# Mutating a minibinder against an Acetobacteraceae histidine kinase

The target is a histidine kinase from Acetobacteraceae, possibly just one domain of it.

Target sequence: MTDTAASDFSAESIRNLLGRKRQEKEEERRLYEAKMKAERDKLRAAFMEREVQPEAIERVAAVVWKAIEAGDKEALLFRFPSDWLPDQGRSITNHESNWHAHLDGFAKRAYDYYERELEPRGFQLRVQILDWPGGMPGDVGFFIQWKHSEEL

Starting binder: MSKYYDEELAEKLRKVKSKEEFKKVLDEYFNENFPDFKEILEDHLEILEEPDLTAEQKLEMIAFFLRVMGNGVLDPEDEEYRHLVEVLKQ

Computed backbone of the complex, before any changes:
């Protein structure tokens, strides 16, 4: 009896092999999903602690001039997942007049900076949901606008 | 489209030929635009060395970082995104 390969060859052994390969692929996917979740949690935590830097006005100016060169009427300052807000972006989605009361973390601090430093300089702020993956609110975007000077 | 897109960064990313050049471009971008994020950036550059991640997975995590921290949009449909996947497969 020398045909060991034939004794191992069966539909059952093939099914078992395929089952193990499926389990390995599933485990690899779970490991990646955990790493991605940890990464998103780390960045969420950074966002909650992030401060508006003293150089913010220089950064805003750079962003505005780049947008002007591109022919745009507004410039994106930053974006973040809506589910990082306490209301998951619902007040922004629904256009509620008190939407800014639901801001948190860096978004709250950026809004406060806008009110203190940018609004008195004649800028406007537009905050909007940028996309709807699966029909649900995606990222929130903060845009700076300068509509008054030339048109008025 | 275009208003979410740092064309200067995108042009540099299209010219990247290696993982080390990718790190250099990101480092220069953050030093110039977001110097207060240097420590967070360094943590994310380590993602590029993870042995258990595919090139696509590494780039997905870096793209999310750029989206949130750097105002860089690196969308899978973009030319530089597809290019960087190929660079990271080397």
């Amino acid at each position: 009896m020398t045909d060991t390969a034939a004794s191992d060859f069966s539909a059952e052994s093939i099914r078992n092999l395929l089952g193990r390969k499926r389990q390995e692929k599933e485990e690899e996917r779970r490991l990646y999903e955990a790493k991605m979740k940890a990464e998103r949690d780390k960045l969420r935590a950074a966002f909650m602690e992030r401060e508006v830097q003293p150089e913010a006005i220089e950064r805003v100016a750079a962003v505005v001039w780049k947008a002007i060169e591109a022919g745009d009427k507004e410039a994106l300052l930053f974006r973040f997942p809506s589910d990082w807000l306490p209301d998951q972006g619902r007040s922004i989605t629904n256009h509620e007049s008190n939407w800014h009361a639901h801001l948190d973390g860096f978004a709250k601090r950026a809004y406060d900076y806008y009110e203190r430093e940018l609004e008195p300089r004649g800028f406007q702020l537009r905050v909007q949901i940028l996309d709807w993956p699966g029909g649900m609110p995606g990222d929130v975007g903060f845009f700076i606008q300068w509509k008054h000077s030339e048109e008025l | 489209m275009s208003k979410y897109y740092d064309e200067e960064l995108a042009e540099k990313l299209r010219k990247v030929k290696s993982k080390e050049e990718f790190k250099k471009v990101l480092d220069e971008y953050f030093n110039e635009n977001f110097p207060d994020f240097k420590e967070i950036l360094e943590d994310h550059l380590e993602i590029l060395e993870e042995p258990d991640l595919t090139a696509e997975q590494k780039l997905e995590m870096i793209a999310f970082f750029l989206r949130v921290m750097g105002n860089g949009v690196l969308d899978p449909e973009d030319e530089e995104y597809r290019h960087l996947v190929e660079v990271l497969k080397q």

Every structure and effect on binding here comes from a computer prediction, not a measurement.

## 1. Phe34Gln + Phe37Leu + Arg82Lys

The binder's loop residues Phe34 and Phe37 lie against target Arg59 and Arg50 respectively, while its Arg82 makes no lasting contact.

The mutant is predicted to bind more tightly and becomes the best design so far. Gln34 and Leu37 keep the old contacts, and target Arg50 gains a hydrogen bond from Gln34 and a salt bridge from binder Asp36. Lys82 stays out of contact. Giving that arginine polar partners probably helps, though no mutation is tested alone.

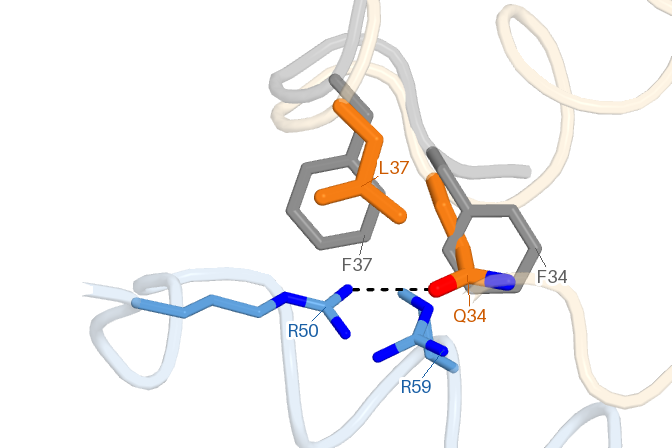
Phe34Gln + Phe37Leu near target Arg50 and Arg59, with old side chains gray, new ones orange and target residues blue. Here and below, any dashes link polar atoms that lie close in one sampled model; the text follows the consensus of the predictions, so the two can differ.

## 2. Asp36Ser + Glu60Asp

Binder Asp36 pairs with target Arg50 and touches Gln53. Glu60, in the binder's fourth helix, rests against target Tyr32 and hydrogen-bonds to it.

This pair ranks far worse and is dropped. Ser36 keeps Gln53 but loses the salt bridge, and the shorter Asp60 only grazes Tyr32. Lost charge, lost reach or both could be responsible.

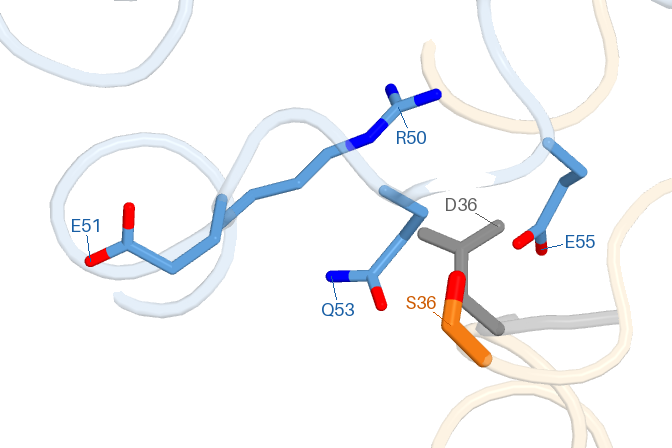
Asp36Ser, with target Arg50 and Gln53.

## 3. His44Asn + Phe64Met

In the binder's third helix, His44 hydrogen-bonds to target Glu39 and touches Leu43. Binder Phe64, in the fourth, sits among target Met36, Arg40, Leu43, Pro81 and Trp84.

Predicted binding is about the same, so neither is kept. Asn44 hardly reaches Glu39, while Met64 trades Pro81 and Trp84 for Glu39. Apparently neither original ring is essential.

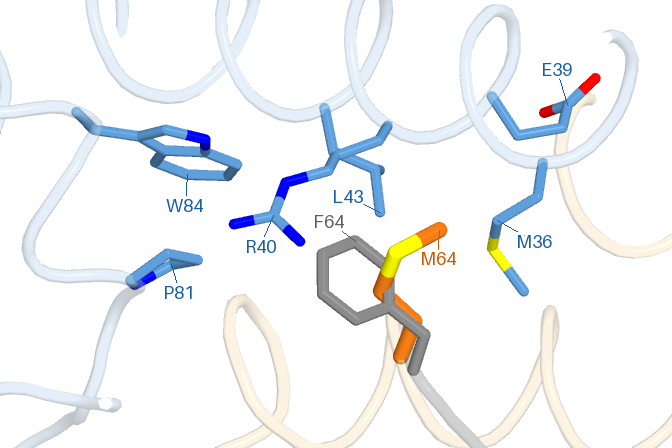
Phe64Met among target Met36, Arg40, Leu43, Pro81 and Trp84.

## 4. Asp6Ala + Arg67His

Binder Asp6 forms a salt bridge with target Lys66. Binder Arg67 forms one with target Asp139, despite lying against Arg79 and near Arg40.

The model finds this variant less likely to bind, and it is discarded. His67 still touches Arg79, but both bridges are gone. Their loss seems to outweigh any relief from repulsion between arginines.

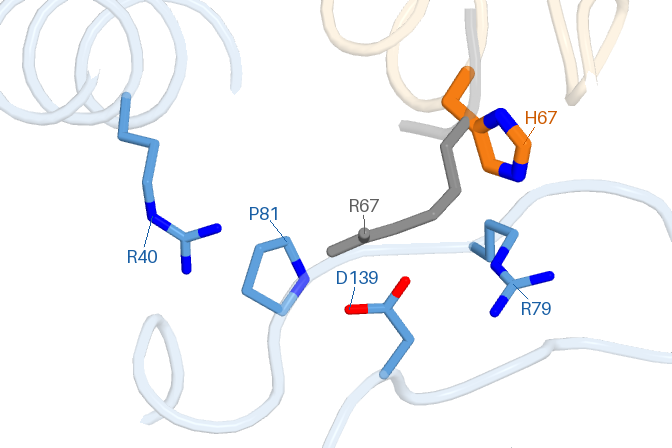
Arg67His, with target Arg40, Arg79 and Asp139.

## 5. Leu37Arg + Arg67Thr

Binder Leu37 leans on target Arg50, and binder Arg67 again starts out paired with target Asp139.

These mutations are predicted to weaken binding greatly and are rejected. Arg37 leaves Arg50 for a salt bridge with target Glu49, and binder Gln34 loses its hold on Arg50 and Arg59. Thr67 touches only Arg79. The new bridge probably cannot repay a disturbed loop and the loss of Asp139.

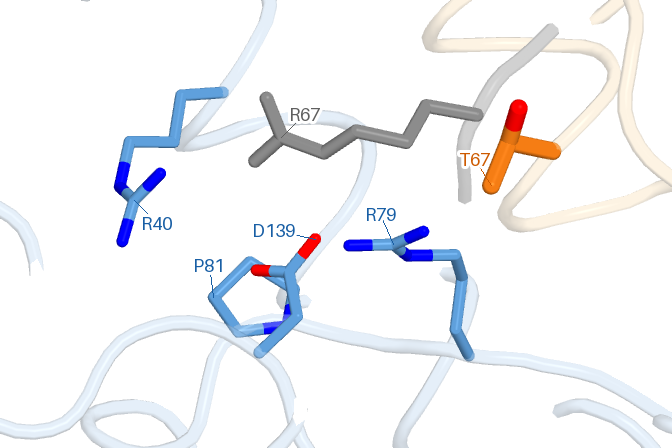
Arg67Thr, with target Arg40, Arg79 and Asp139.

## 6. Glu60Ala + Phe64Glu + Arg67Phe

All three are in the binder's fourth helix. On the target, Glu60 bonds to Tyr32, Phe64 covers the patch around Leu43 and Trp84, and Arg67 pairs with Asp139.

The result ranks worse and is set aside. Glu64 bridges to target Arg40 and Phe67 makes a backbone hydrogen bond with Arg79, but the links to Tyr32, Trp84 and Asp139 from these positions disappear. The binder also shifts, losing its polar bonds to Arg50, so blame is hard to assign.

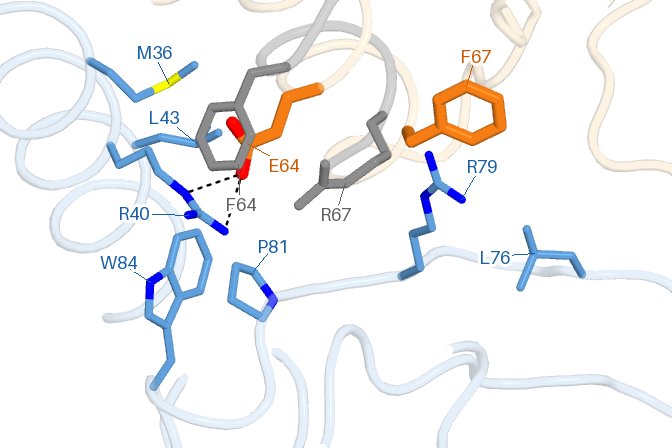
Phe64Glu + Arg67Phe, with target Arg40, Leu43, Arg79 and Trp84.

## 7. His44Lys + Met69Phe

Binder His44 hydrogen-bonds to target Glu39. Met69, in the binder's fourth helix, touches target Leu43 and Phe47.

Together they are predicted to strengthen binding, giving a new best design so far. Lys44 makes a salt bridge with Glu39, although it comes close to the target's positive Lys42. Phe69 keeps both hydrophobic partners and also reaches Arg50. The larger ring plausibly covers this patch better, but the bridge may contribute too.

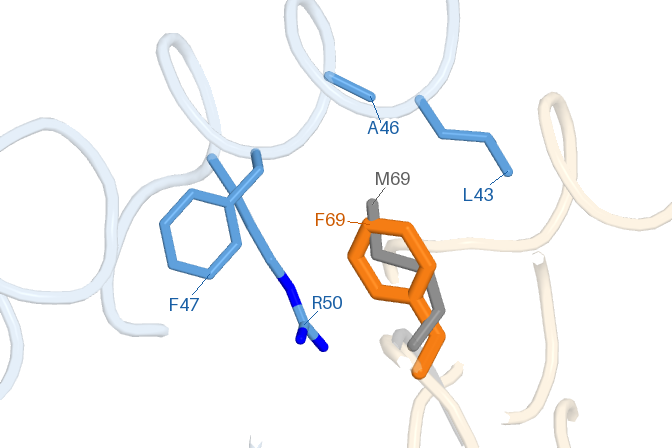
Met69Phe against target Leu43, Phe47 and Arg50.

## 8. Lys44Gln + Gly72Val

Binder Lys44 pairs with target Glu39, touches Leu43 and sits near Lys42. Gly72, in a binder loop, has no persistent contact.

This variant ranks better, and both mutations are carried forward. Gln44 hydrogen-bonds to Glu39 without bringing a positive charge near Lys42, which may be the advantage. Binder Ile47 now meets Glu39, and binder Glu50 pairs with target Lys35. Val72 stays off the target, so contacts cannot explain any part it plays.

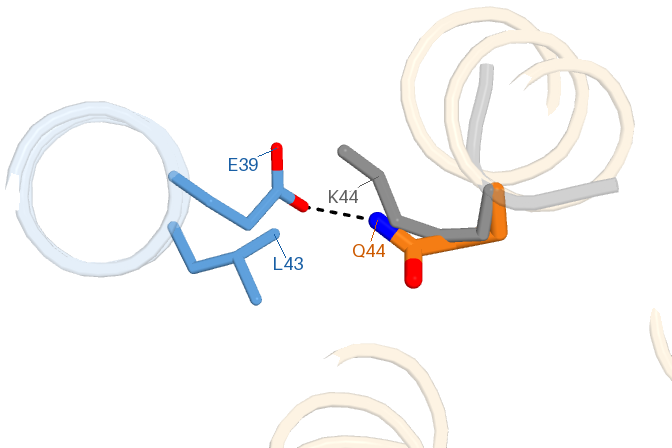
Lys44Gln, with target Glu39 and Leu43.

## 9. Tyr5Ile + Phe64Lys

Binder Tyr5 touches Leu76 on a target strand, and binder Phe64 contacts target Arg40, Leu43, Pro81 and Trp84.

The ranking hardly moves, and the pair is not adopted. Ile5 loses contact, while Lys64 lies along target Met36 and Arg40. That is surprisingly mild for a charge replacing a ring. A new bridge from binder Arg67 to target Asp131 may compensate.

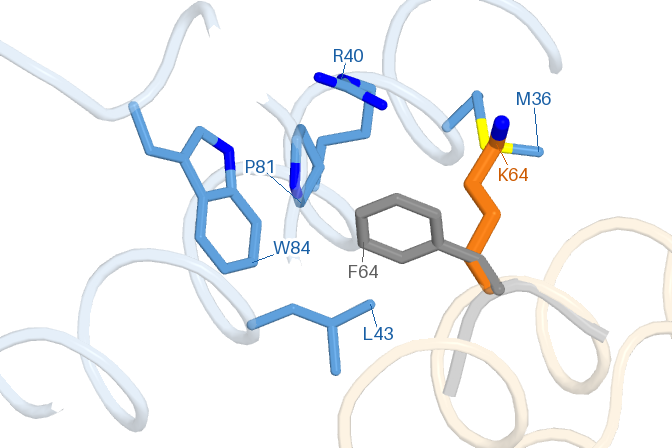
Phe64Lys, with target Met36, Arg40 and Trp84.

## 10. Asp43Tyr + Val68Ile

Binder Asp43 forms a salt bridge with target Lys42, and binder Val68 nestles against target Phe80 and Trp84.

The model sees no real difference, so the design stays as it was. Tyr43 lies against Lys42 without the charge pairing, and Ile68 additionally reaches target Pro81. The bridge looks dispensable, unless the extra hydrophobic contact offsets its loss.

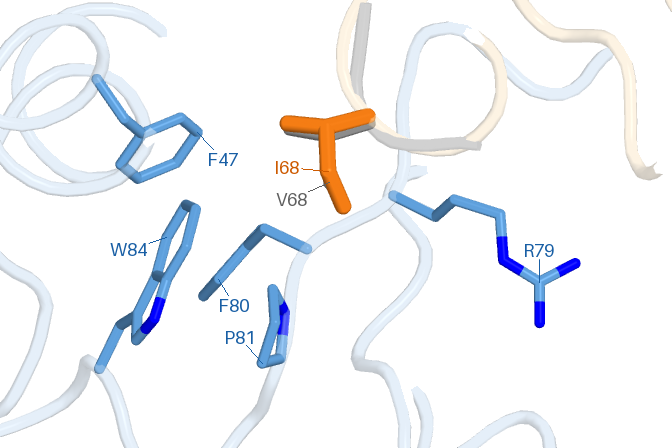
Val68Ile beside target Phe80, Pro81 and Trp84.

## 11. Asp6Glu + Asp43His + Phe64Tyr

Binder Asp6 now only brushes target Lys66. Binder Asp43 pairs with target Lys42, and Phe64 occupies its patch by target Trp84.

Predicted binding is essentially unchanged, and none is retained. The longer Glu6 bridges to Lys66, His43 hydrogen-bonds to target Glu39, and Tyr64 swaps Pro81 for Met36. Binder Glu50 loses its bridge to target Lys35, so gains and losses may cancel.

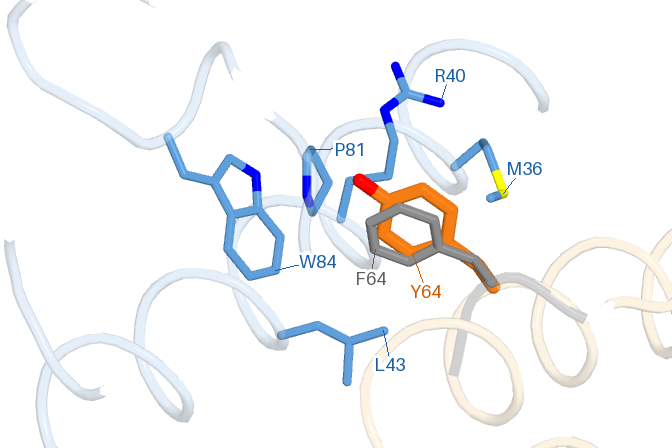
Phe64Tyr among target Met36, Arg40, Leu43 and Trp84.

## 12. Ile40Thr + Gln57Glu

Binder Ile40 touches target Ala46, and binder Gln57 lies against target Tyr32.

This one ranks about level and is left behind. The smaller Thr40 only skims Ala46, while Glu57 stays on Tyr32 and adds a hydrogen bond involving the backbone. Neither change seems to matter much.

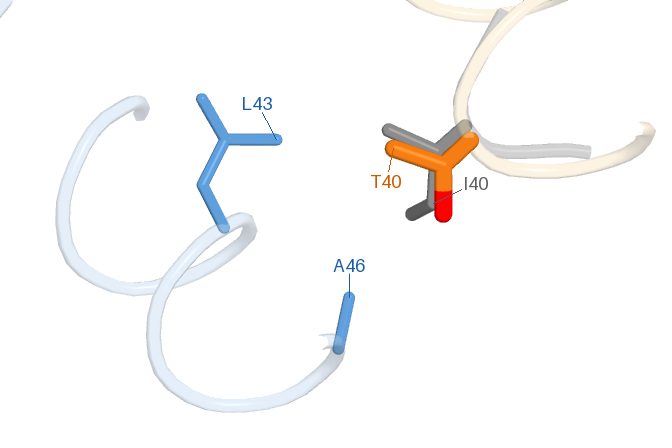
Ile40Thr near target Leu43 and Ala46.

## 13. Tyr5Arg + Glu50Asp

Binder Tyr5 rests on target Leu76, and the binder's loop residue Glu50 pairs with target Lys35.

The variant is about as likely to bind, by the model, and is not kept. Asp50 preserves the bridge, while Arg5 loses contact. As in step 9, the tyrosine appears to contribute little.

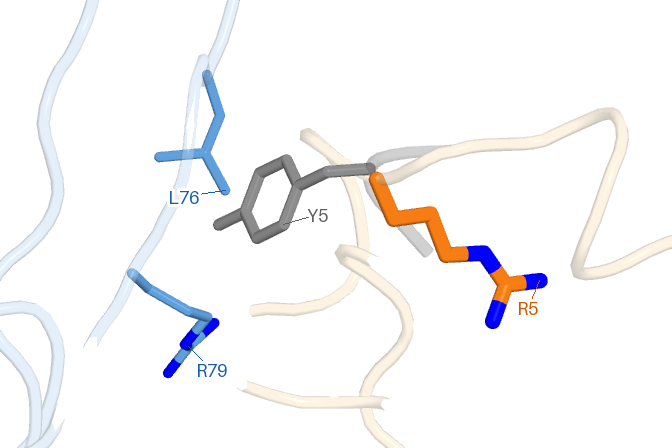
Tyr5Arg, with target Leu76 and Arg79.

## 14. Glu50Val + Phe64Leu

Binder Glu50 bridges to target Lys35, and binder Phe64 touches target Arg40, Leu43, Pro81 and Trp84.

The prediction holds steady, so nothing is carried forward. Leu64 keeps all the ring's partners, suggesting that an aliphatic side chain suffices. Val50 loses the bridge at no evident cost, perhaps because exposed charge pairs gain little over being surrounded by water.

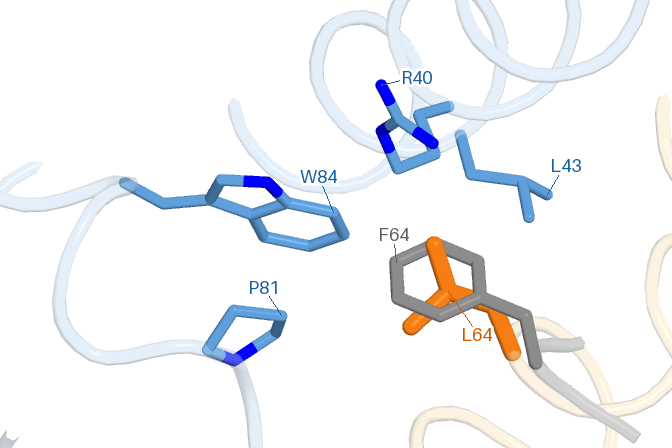
Phe64Leu among target Arg40, Leu43, Pro81 and Trp84.

## 15. Glu49Lys + Met61Gln

Binder Glu49 has no regular target contact. Met61, in the binder's fourth helix, spans target Tyr32, Met36 and Glu39.

The mutant is predicted to bind more weakly and is dropped. Gln61 gains a hydrogen bond to target Arg40 but leaves Tyr32, against which binder Glu60 also stops resting. A polar amide probably suits this partly greasy surface less than methionine does. Lys49 makes no contact, though its charge reversal could still matter.

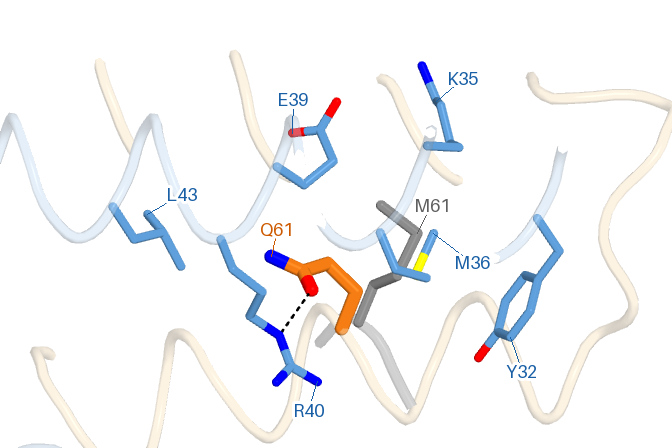
Met61Gln, with target Tyr32, Met36, Glu39 and Arg40.

## 16. Asp27Glu + Gln44Lys + Phe69Met

Binder Asp27 is out of contact, Gln44 hydrogen-bonds to target Glu39, and Phe69 sits against target Leu43 and Phe47.

This combination ranks worse and is rejected. Glu27 remains out of contact, Lys44 pairs with Glu39 but again approaches target Lys42, and Met69 makes only glancing contacts. Since this undoes parts of steps 7 and 8, it supports Gln44 and Phe69 without separating their effects.

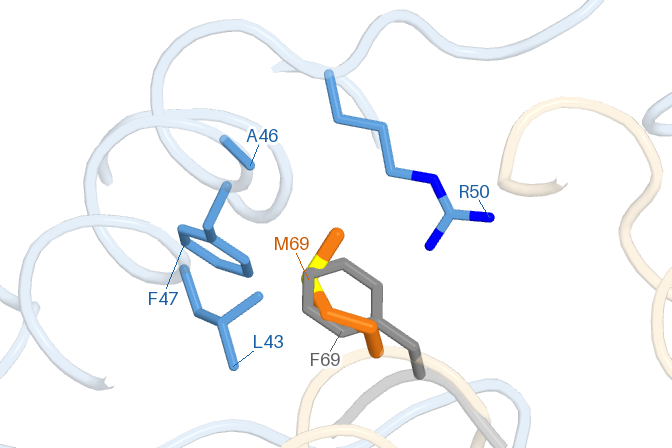
Phe69Met, with target Leu43, Ala46, Phe47 and Arg50.

## What this target wants

The best design overall comes from step 8 and carries Phe34Gln + Phe37Leu + His44Gln + Met69Phe + Gly72Val + Arg82Lys. It ranks far better than the start, with a confidently predicted interface.

Final binder: MSKYYDEELAEKLRKVKSKEEFKKVLDEYFNENQPDLKEILEDQLEILEEPDLTAEQKLEMIAFFLRVFGNVVLDPEDEEYKHLVEVLKQ

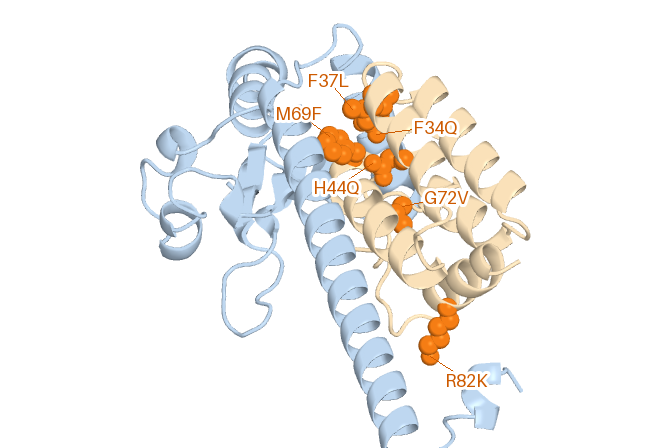
The final complex, with the target pale blue, the binder pale orange and side chains that differ from the start as orange spheres.

Mutations always came in groups, so single-position preferences are inferences. The predictions favor hydrophobic side chains along the binder's fourth helix: Met61 against target Tyr32 and Met36, Val or Ile at 68 against Phe80 and Trp84, and Phe69 against Leu43 and Phe47. Binder position 64 is forgiving, accepting Leu, Met, Tyr and even Lys, while Glu appears only in a variant that ranks worse.

Around these, the predictions favor binder Gln34, Asp36 and Leu37 at target Arg50, a neutral Gln44 bonding to Glu39, a full-length Glu60 reaching Tyr32, and Arg67 pairing with Asp139. Every variant that replaces Glu60 or Arg67 ranks worse.

Binder positions 5, 40, 43, 50 and 57 tolerate the changes tried. What the predictions argue against is removing the acid at binder position 36, putting arginine at 37, or trading hydrophobic contact at 61 for a hydrogen bond.